A minibinder against a dioxygenase ferredoxin subunit

The target is the 3-phenylpropionate/trans-cinnamate dioxygenase ferredoxin subunit from Hyphomicrobiales: MTVQGEWVAACKTAALKPEEALRLDHRGRTFVVICSPEGEYFAIDGHCSHEKVHLADGIVDGDIIECPKHFGTFDYRTGESRALPACVDLRAYEVKLDGDTVFVKI

The starting design is a helical minibinder of 92 residues: SVEEYAREIRRAFDIAIEYMKGHEEDPAARRLLEALEIYRDYFKHLVGRGASRRILRKFALNTYKKLRRIIDEHGAEEYAKYANRFKELAEQ

Predicted structure:
């Protein structure tokens, strides 16, 4: 079950600099919010395959984020799995700015 | 150099891991140790693939953030200096 259209406040823009990521938890689900090198915001599922390791703890490099445990990479704009080791694609979520607050549509 | 910077990061892990192993009766130290070991393995991967200083600096910042979150979750400020070392490295 997914509730589409709920905007959830993730962070202030000052809290998430270019090429950084942070964790967003909402109603038992977890997500990673990423600021691109260009200053745009994106959000995808926070786990790739292992609940003990969160993608927010991985490296953002260009248009990808790397899992710190399995070293799999994902295009954070789309959630698509990129380089090996292969992983299941992640869901990407709509993001907006309202003032200085980043919102994610979950 | 990148090699010297990597050696400083490795030393920071070695010091923190040794300390946490000496305090495993504390649940916070056990959680910090678990994270430190995962991130040291990731560090070895990054070094092994020739990661740049830029990437290693971002890695150091991410390591700091992870350790800081664990410290906050357990109210374990006595371990803050081990997380802070990674923040200092990320600023270099």
């Amino acid at each position: 079950m997914t509730v589409q259209g709920e905007w959830v406040a993730a962070c202030k823009t000052a809290a998430l600099k270019p090429e950084e990521a942070l964790r967003l938890d909402h109603r038992g689900r977890t997500f990673v919010v990423i600021c691109s090198p260009e200053g745009e915001y994106f959000a995808i599922d926070g786990h790739c395959s292992h609940e003990k390791v969160h993608l927010a703890d991985g490296i953002v490099d260009g248009d990808i984020i790397e899992c710190p445990k399995h070293f799999g990479t994902f295009d954070y704009r789309t959630g698509e799995s990129r380089a090996l080791p292969a992983c299941v694609d992640l869901r990407a979520y709509e993001v907006k700015l309202d003032g200085d607050t980043v919102f994610v549509k979950i | 150099s990148v090699e010297e910077y990597a050696r400083e990061i490795r030393r920071a892990f070695d010091i923190a891991i040794e300390y946490m192993k000496g305090h495993e009766e504390d649940p916070a130290a056990r959680r910090l140790l678990e994270a430190l070991e995962i991130y040291r393995d990731y560090f070895k991967h990054l070094v092994g693939r020739g990661a740049s200083r830029r990437i290693l600096r971002k890695f150091a910042l991410n390591t700091y953030k992870k350790l800081r979150r664990i410290i906050d979750e357990h109210g374990a400020e006595e371990y803050a200096k081990y997380a802070n070392r990674f923040k200092e490295l990320a600023e270099q």

The site has a hydrophobic patch, formed by target I59, P68 and F71, bordered by the acidic target residues E19, E20, D57, D61 and E66. The binder meets it with helix 2, which brings mostly aromatic side chains, and helix 3, which brings mostly basic ones. Residues below belong to the binder unless marked as the target's. All structures and binding effects here are computed, and none has been measured.

1. With the starting design as the current lead, the first mutant combines D41L and Y42E in helix 2. D41 only grazes target F71, while Y42 lies against target I59, E66, P68 and F71 and hydrogen-bonds to that glutamate. The mutant shows reduced predicted binding and is set aside. It cannot be placed reliably on the target. A carboxylate probably suits this greasy, acid-rimmed patch poorly, though the two mutations are not separated.

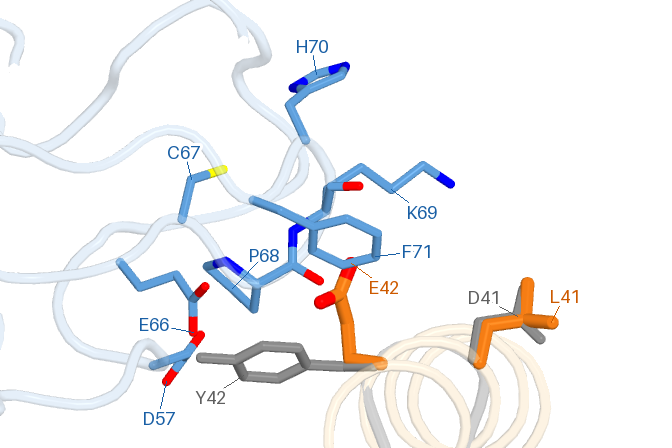
Y42E and D41L, overlaid on the earlier design's pose near target E66, P68 and F71, with old side chains gray, new ones orange and target residues blue. The close-ups each come from a single predicted structure, whose polar contacts are dashed; the text counts only contacts that most of the models share.

2. F43L changes a helix 2 residue with no stable target contact, and N62V replaces a helix 3 amide that hydrogen-bonds to the backbone of target G58 and touches target I59. This mutant is predicted to engage the target far more strongly and becomes the current lead. V62 rests against target D57, and I38 now reaches target K69. Either mutation could improve how the helices sit, so neither takes sole credit.

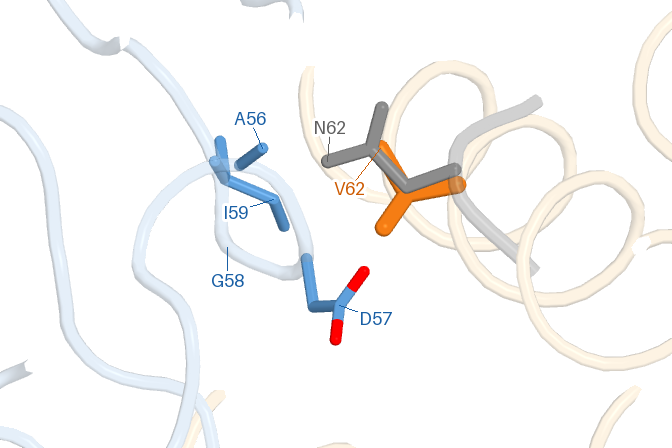
N62V beside target D57, G58 and I59.

3. R49M replaces the helix 2 arginine that forms a salt bridge with target E66. Predicted affinity is lower, so the arginine stays. Methionine finds no lasting contact, and R54 loses its bridge to target E19, although K58 gains one to target D61. A positive charge appears useful at this acidic edge.

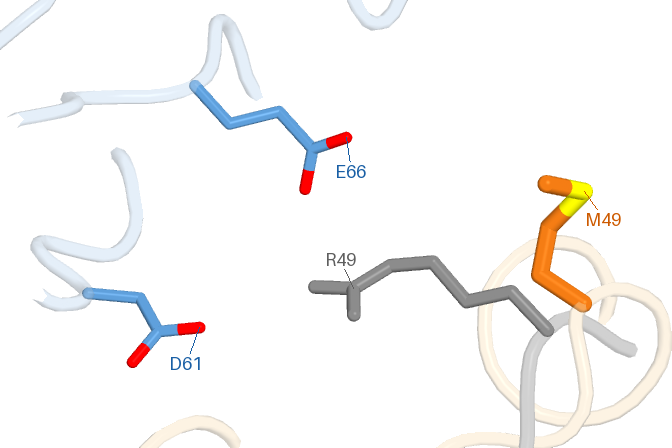
R49M near target D61 and E66.

4. Y42M exchanges the tyrosine covering target I59, E66, P68 and F71 for a flexible thioether. The prediction leaves the binder about equally potent, and the current lead stands. Methionine touches the same residues without the hydrogen bond to target E66, which suggests that covering the patch matters more than making that bond.

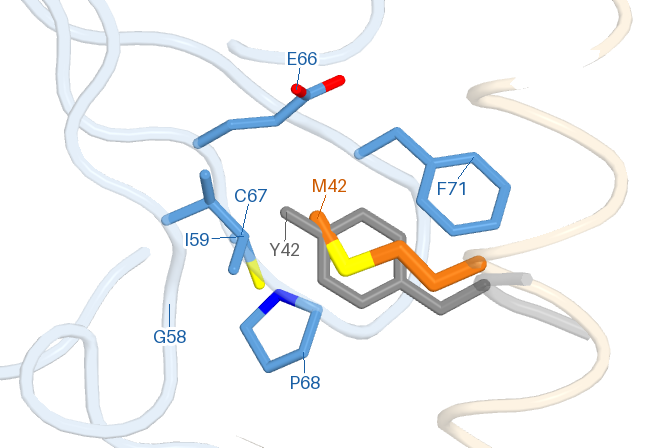
Y42M against target I59, E66, P68 and F71.

5. K58E and K66H alter two helix 3 lysines. K58 pairs with target E19 and hydrogen-bonds to the backbone of target V60, while K66 pairs with target D57. The bottom line is much poorer predicted binding, and both lysines are kept. No dependable bound arrangement emerges. Reversing one charge and largely removing another plausibly spoils the match to the acidic surface, in unknown proportions.

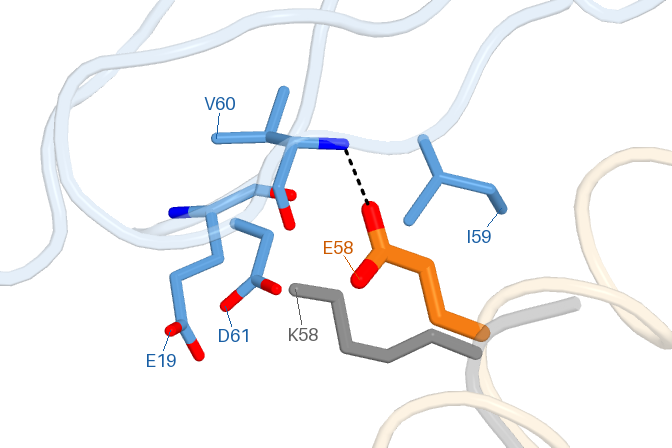
K58E near target E19, V60 and D61.

6. H45V and R49H change neighbours on helix 2. H45 hydrogen-bonds to target E66 and leans on target F71, and R49 makes a salt bridge with the same glutamate. The mutant shows greatly reduced computed binding and is dropped. Its position on the target is uncertain, but replacing both of these partners of target E66 is a reasonable explanation.

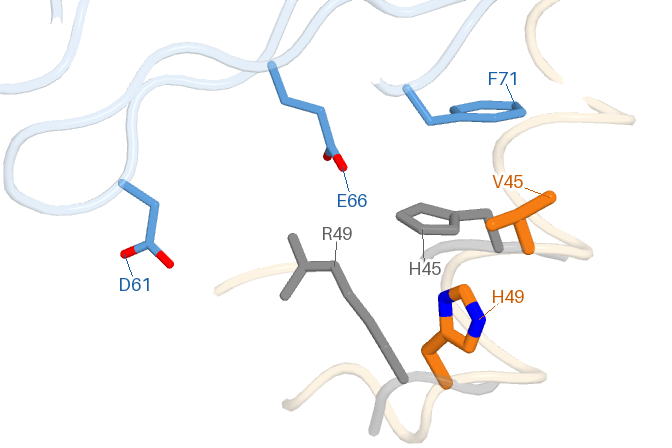
H45V and R49H near target D61, E66 and F71.

7. Y42L puts a branched aliphatic side chain where tyrosine spans target I59, E66, P68 and F71. It is predicted to engage the target less strongly than the current lead, which stays. Leucine keeps only target P68 and F71, though I38 also picks up that proline. Compared with methionine, it seems to lack the reach to cross the patch.

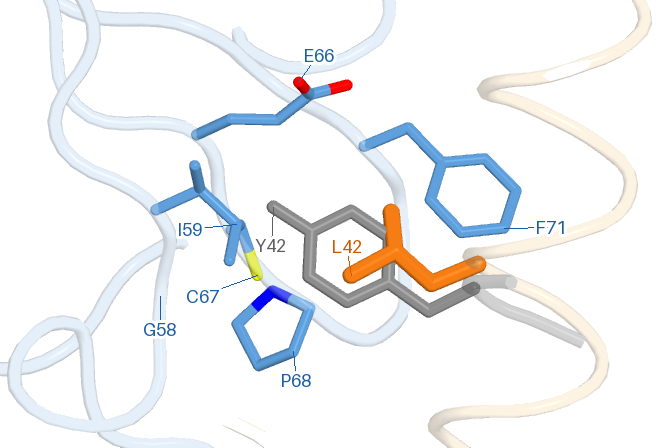
Y42L with target I59, E66, P68 and F71.

8. H45R replaces the histidine touching target E66 and F71, and E91N changes a helix 4 residue with no regular target contact. Computed affinity is similar, and neither is carried forward. R45 stays on target F71 and forms a salt bridge with target E66, while R69 comes near the like-charged target R23. These effects may cancel, or the extra bridge may simply be worth little.

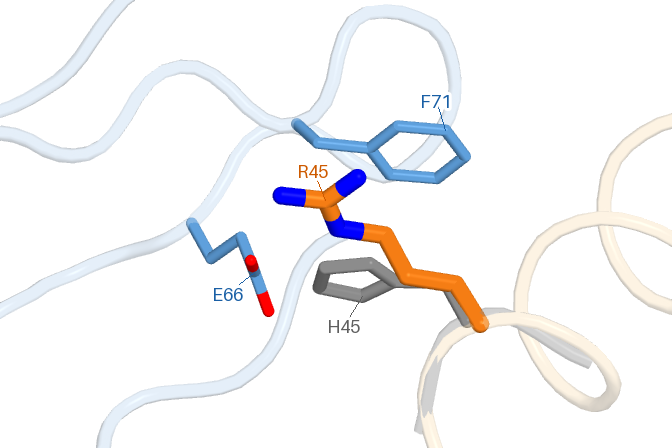
H45R beside target E66 and F71.

9. F59L shrinks a helix 3 side chain that presses against target I59. The prediction makes the binder far more potent, and this mutant becomes the current lead. Leucine itself hardly reaches target I59, but I38 gains contact with target P68 and K58 adds a salt bridge to target D61. The likely reading is that removing the bulky ring lets both helices settle better.

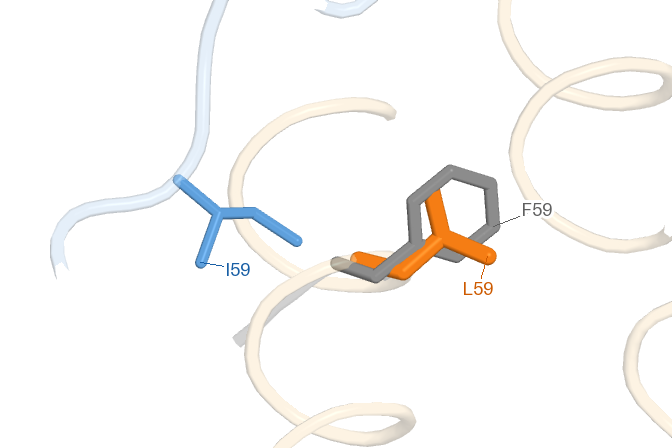
F59L next to target I59.

10. K65H replaces the helix 3 lysine paired with target E20. On balance, predicted binding is essentially unaffected, and the current lead is retained. Histidine makes no persistent contact, so this salt bridge seems to contribute little, as is common for ion pairs exposed to water.

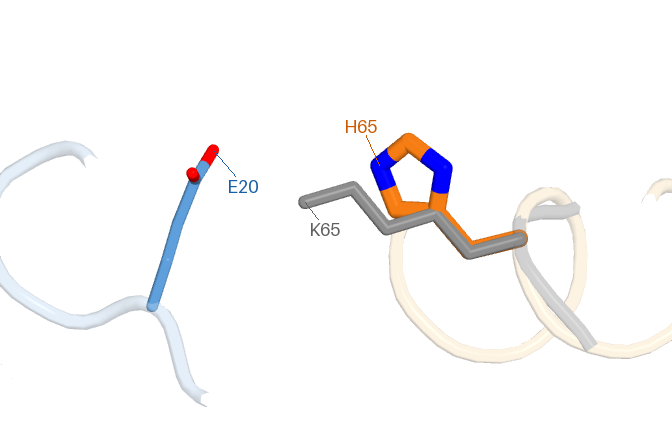
K65H near target E20.

11. H45Y enlarges a ring that, in the current lead, touches only target F71. The mutant shows about the same modelled binding and is not adopted. Tyrosine keeps that contact, and its hydroxyl apparently adds nothing useful.

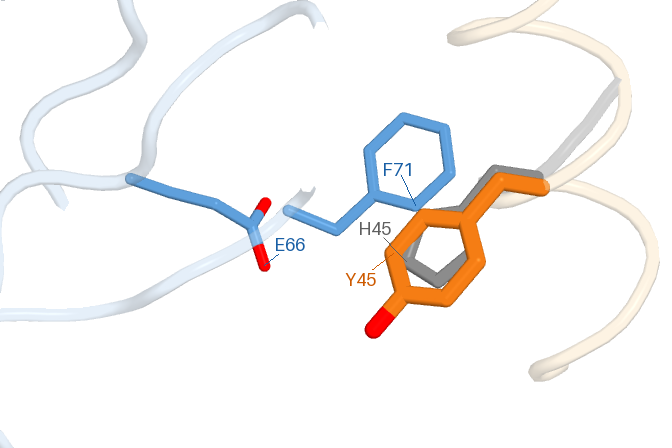
H45Y beside target E66 and F71.

12. L59F restores phenylalanine where leucine just brushes target I59, and N84D changes a helix 4 residue without a settled target contact. The pair is predicted to engage the target far less strongly and is discarded. F59 again presses on target I59, while I38 and Y39 lose target P68 and K58 loses target I59. This fits the ring obstructing its neighbours, as mutant 9 suggests, although N84D may contribute.

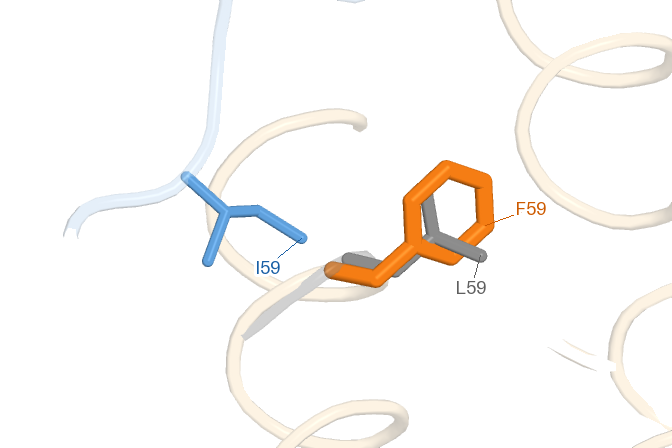
L59F next to target I59.

13. Y42N puts a short amide in place of the ring lying across target I59, E66, P68 and F71. Predicted affinity is lower, so tyrosine remains. Like leucine at this position, asparagine holds only target P68 and F71. Closer contact between L59 and target I59 does not seem to make up for the lost coverage.

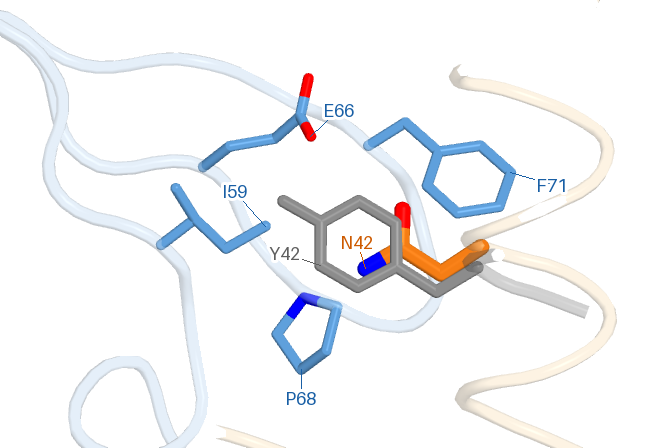
Y42N with target I59, E66, P68 and F71.

14. Y39H and Y42R replace two helix 2 tyrosines. Y39 hydrogen-bonds to the backbone of target D57 and touches target P68, while Y42 covers the hydrophobic patch and bonds to target E66. Together they are expected to make the binder far less potent, and neither is kept. H39 rests on target D57, R42 retains only target P68 and F71, and V62 loses target I59. Incomplete coverage is again a plausible cause, but H39 could share the blame.

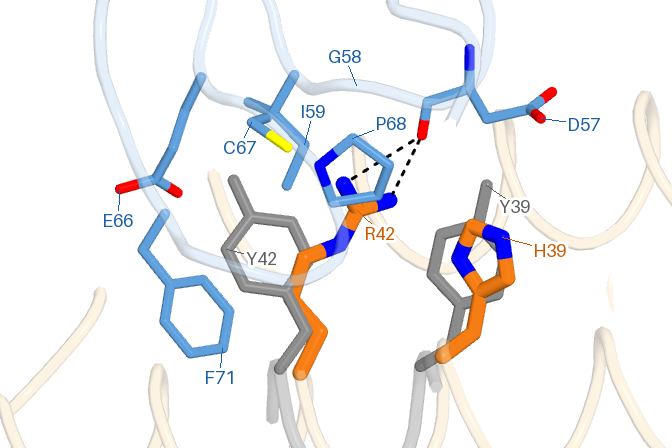
Y42R and Y39H near target D57, I59, E66, P68 and F71.

15. K65N swaps the lysine bridging to target E20 for a neutral amide. The upshot is little change in predicted binding, and the current lead stands. Asparagine has no stable partner, supporting the view that this bridge is dispensable.

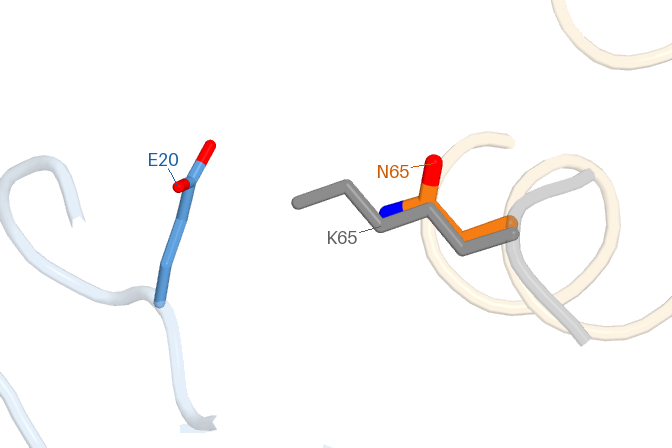
K65N near target E20.

16. F13L changes a helix 1 residue that has no sustained contact with the target. The mutant shows improved predicted binding and becomes the current lead. Leucine makes no such contact either, while Y39 loses target P68 and V62 loses target I59. The contacts do not explain the gain, which might arise from packing within the binder.

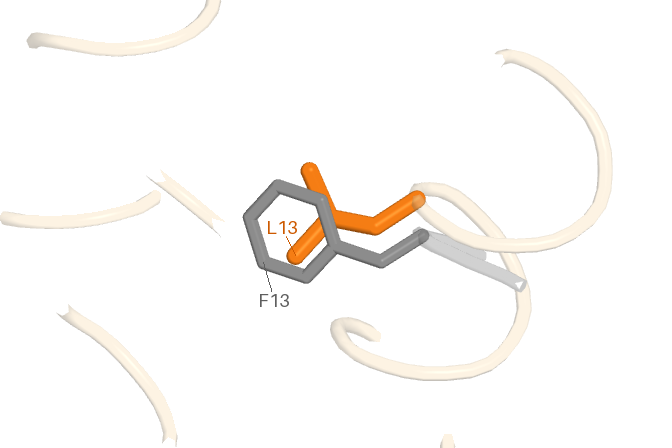
F13L, with no target residue close enough to be drawn.

17. H45I replaces the ring resting on target F71 with a branched hydrocarbon. It is modelled to engage the target about as strongly as the current lead, which stays. Isoleucine also touches target F71, so this contact does not appear to need an aromatic ring.

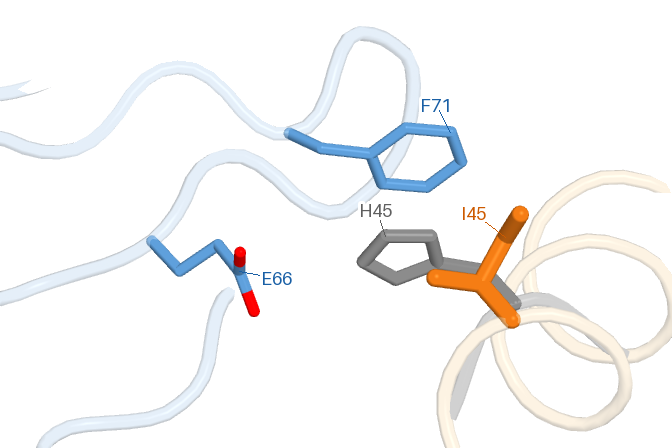
H45I beside target E66 and F71.

18. H45W enlarges the side chain on target F71, and V62N restores asparagine where valine lightly brushes target D57, G58 and I59. Computed affinity is lower, and both are set aside. W45 keeps target F71 and hydrogen-bonds to target E66, while N62 bonds to the backbone of target D57 and G58. I55 gains target I59, but K58 loses its bridge to target D61. The new hydrogen bonds may not repay the cost of shedding water, though either mutation could be responsible.

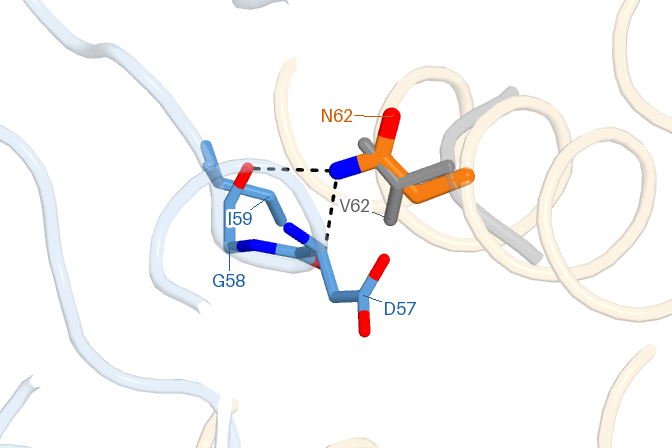
V62N beside target D57, G58 and I59.

19. Y39F removes the hydroxyl from the tyrosine that hydrogen-bonds to the backbone of target D57. The binder is expected to be about equally potent, and tyrosine is retained. F39 and V62 both lie against target D57, K66 and R69 approach target R23, and K58 loses its bridge to target D61. Packing may compensate for the missing hydrogen bond.

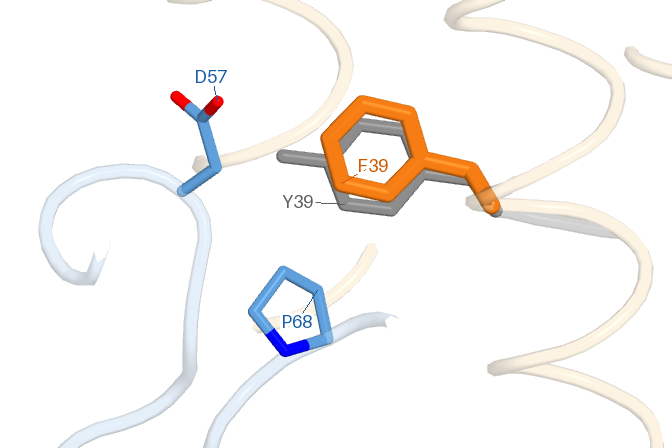
Y39F near target D57 and P68.

The best design overall is mutant 16, which carries F13L, F43L, F59L and N62V. Its interface is modelled with confidence, and its predicted binding is far better than that of the start.

Its sequence is: SVEEYAREIRRALDIAIEYMKGHEEDPAARRLLEALEIYRDYLKHLVGRGASRRILRKLALVTYKKLRRIIDEHGAEEYAKYANRFKELAEQ

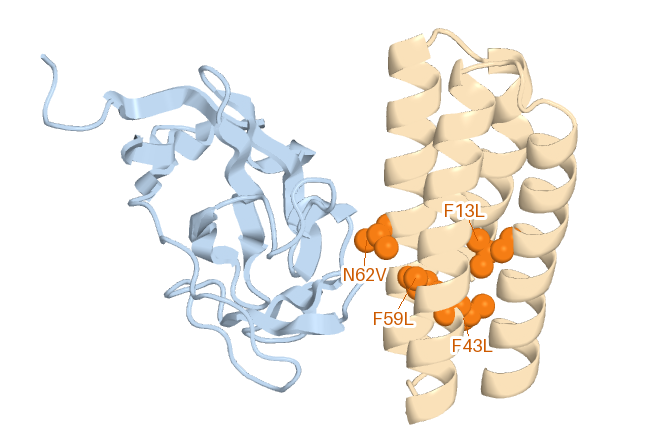
The whole final complex, with the target pale blue, the binder pale orange and side chains that differ from the start as orange spheres.

The predictions favor a binder that covers the hydrophobic patch and meets its acidic border with positive charge. Position 42 needs a long, largely nonpolar side chain reaching target I59, E66, P68 and F71. Tyrosine or methionine serves, whereas leucine and asparagine fall short. Arginine is favored at 49, opposite target E66. R54 and K58 pair with target E19 and D61, and K66 with target D57, although the lysines are tested only together and R54 is never mutated.

Around these contacts, the predictions favor leucine over phenylalanine at 59 and 13, and L43 with V62 as a pair. Position 45 accepts varied side chains that keep contact with target F71, position 39 takes tyrosine or phenylalanine, and position 65 can do without its charge. The things to avoid are a short side chain at 42, a bulky ring at 59, and stripping positive charge from 49 or from 58 and 66 together.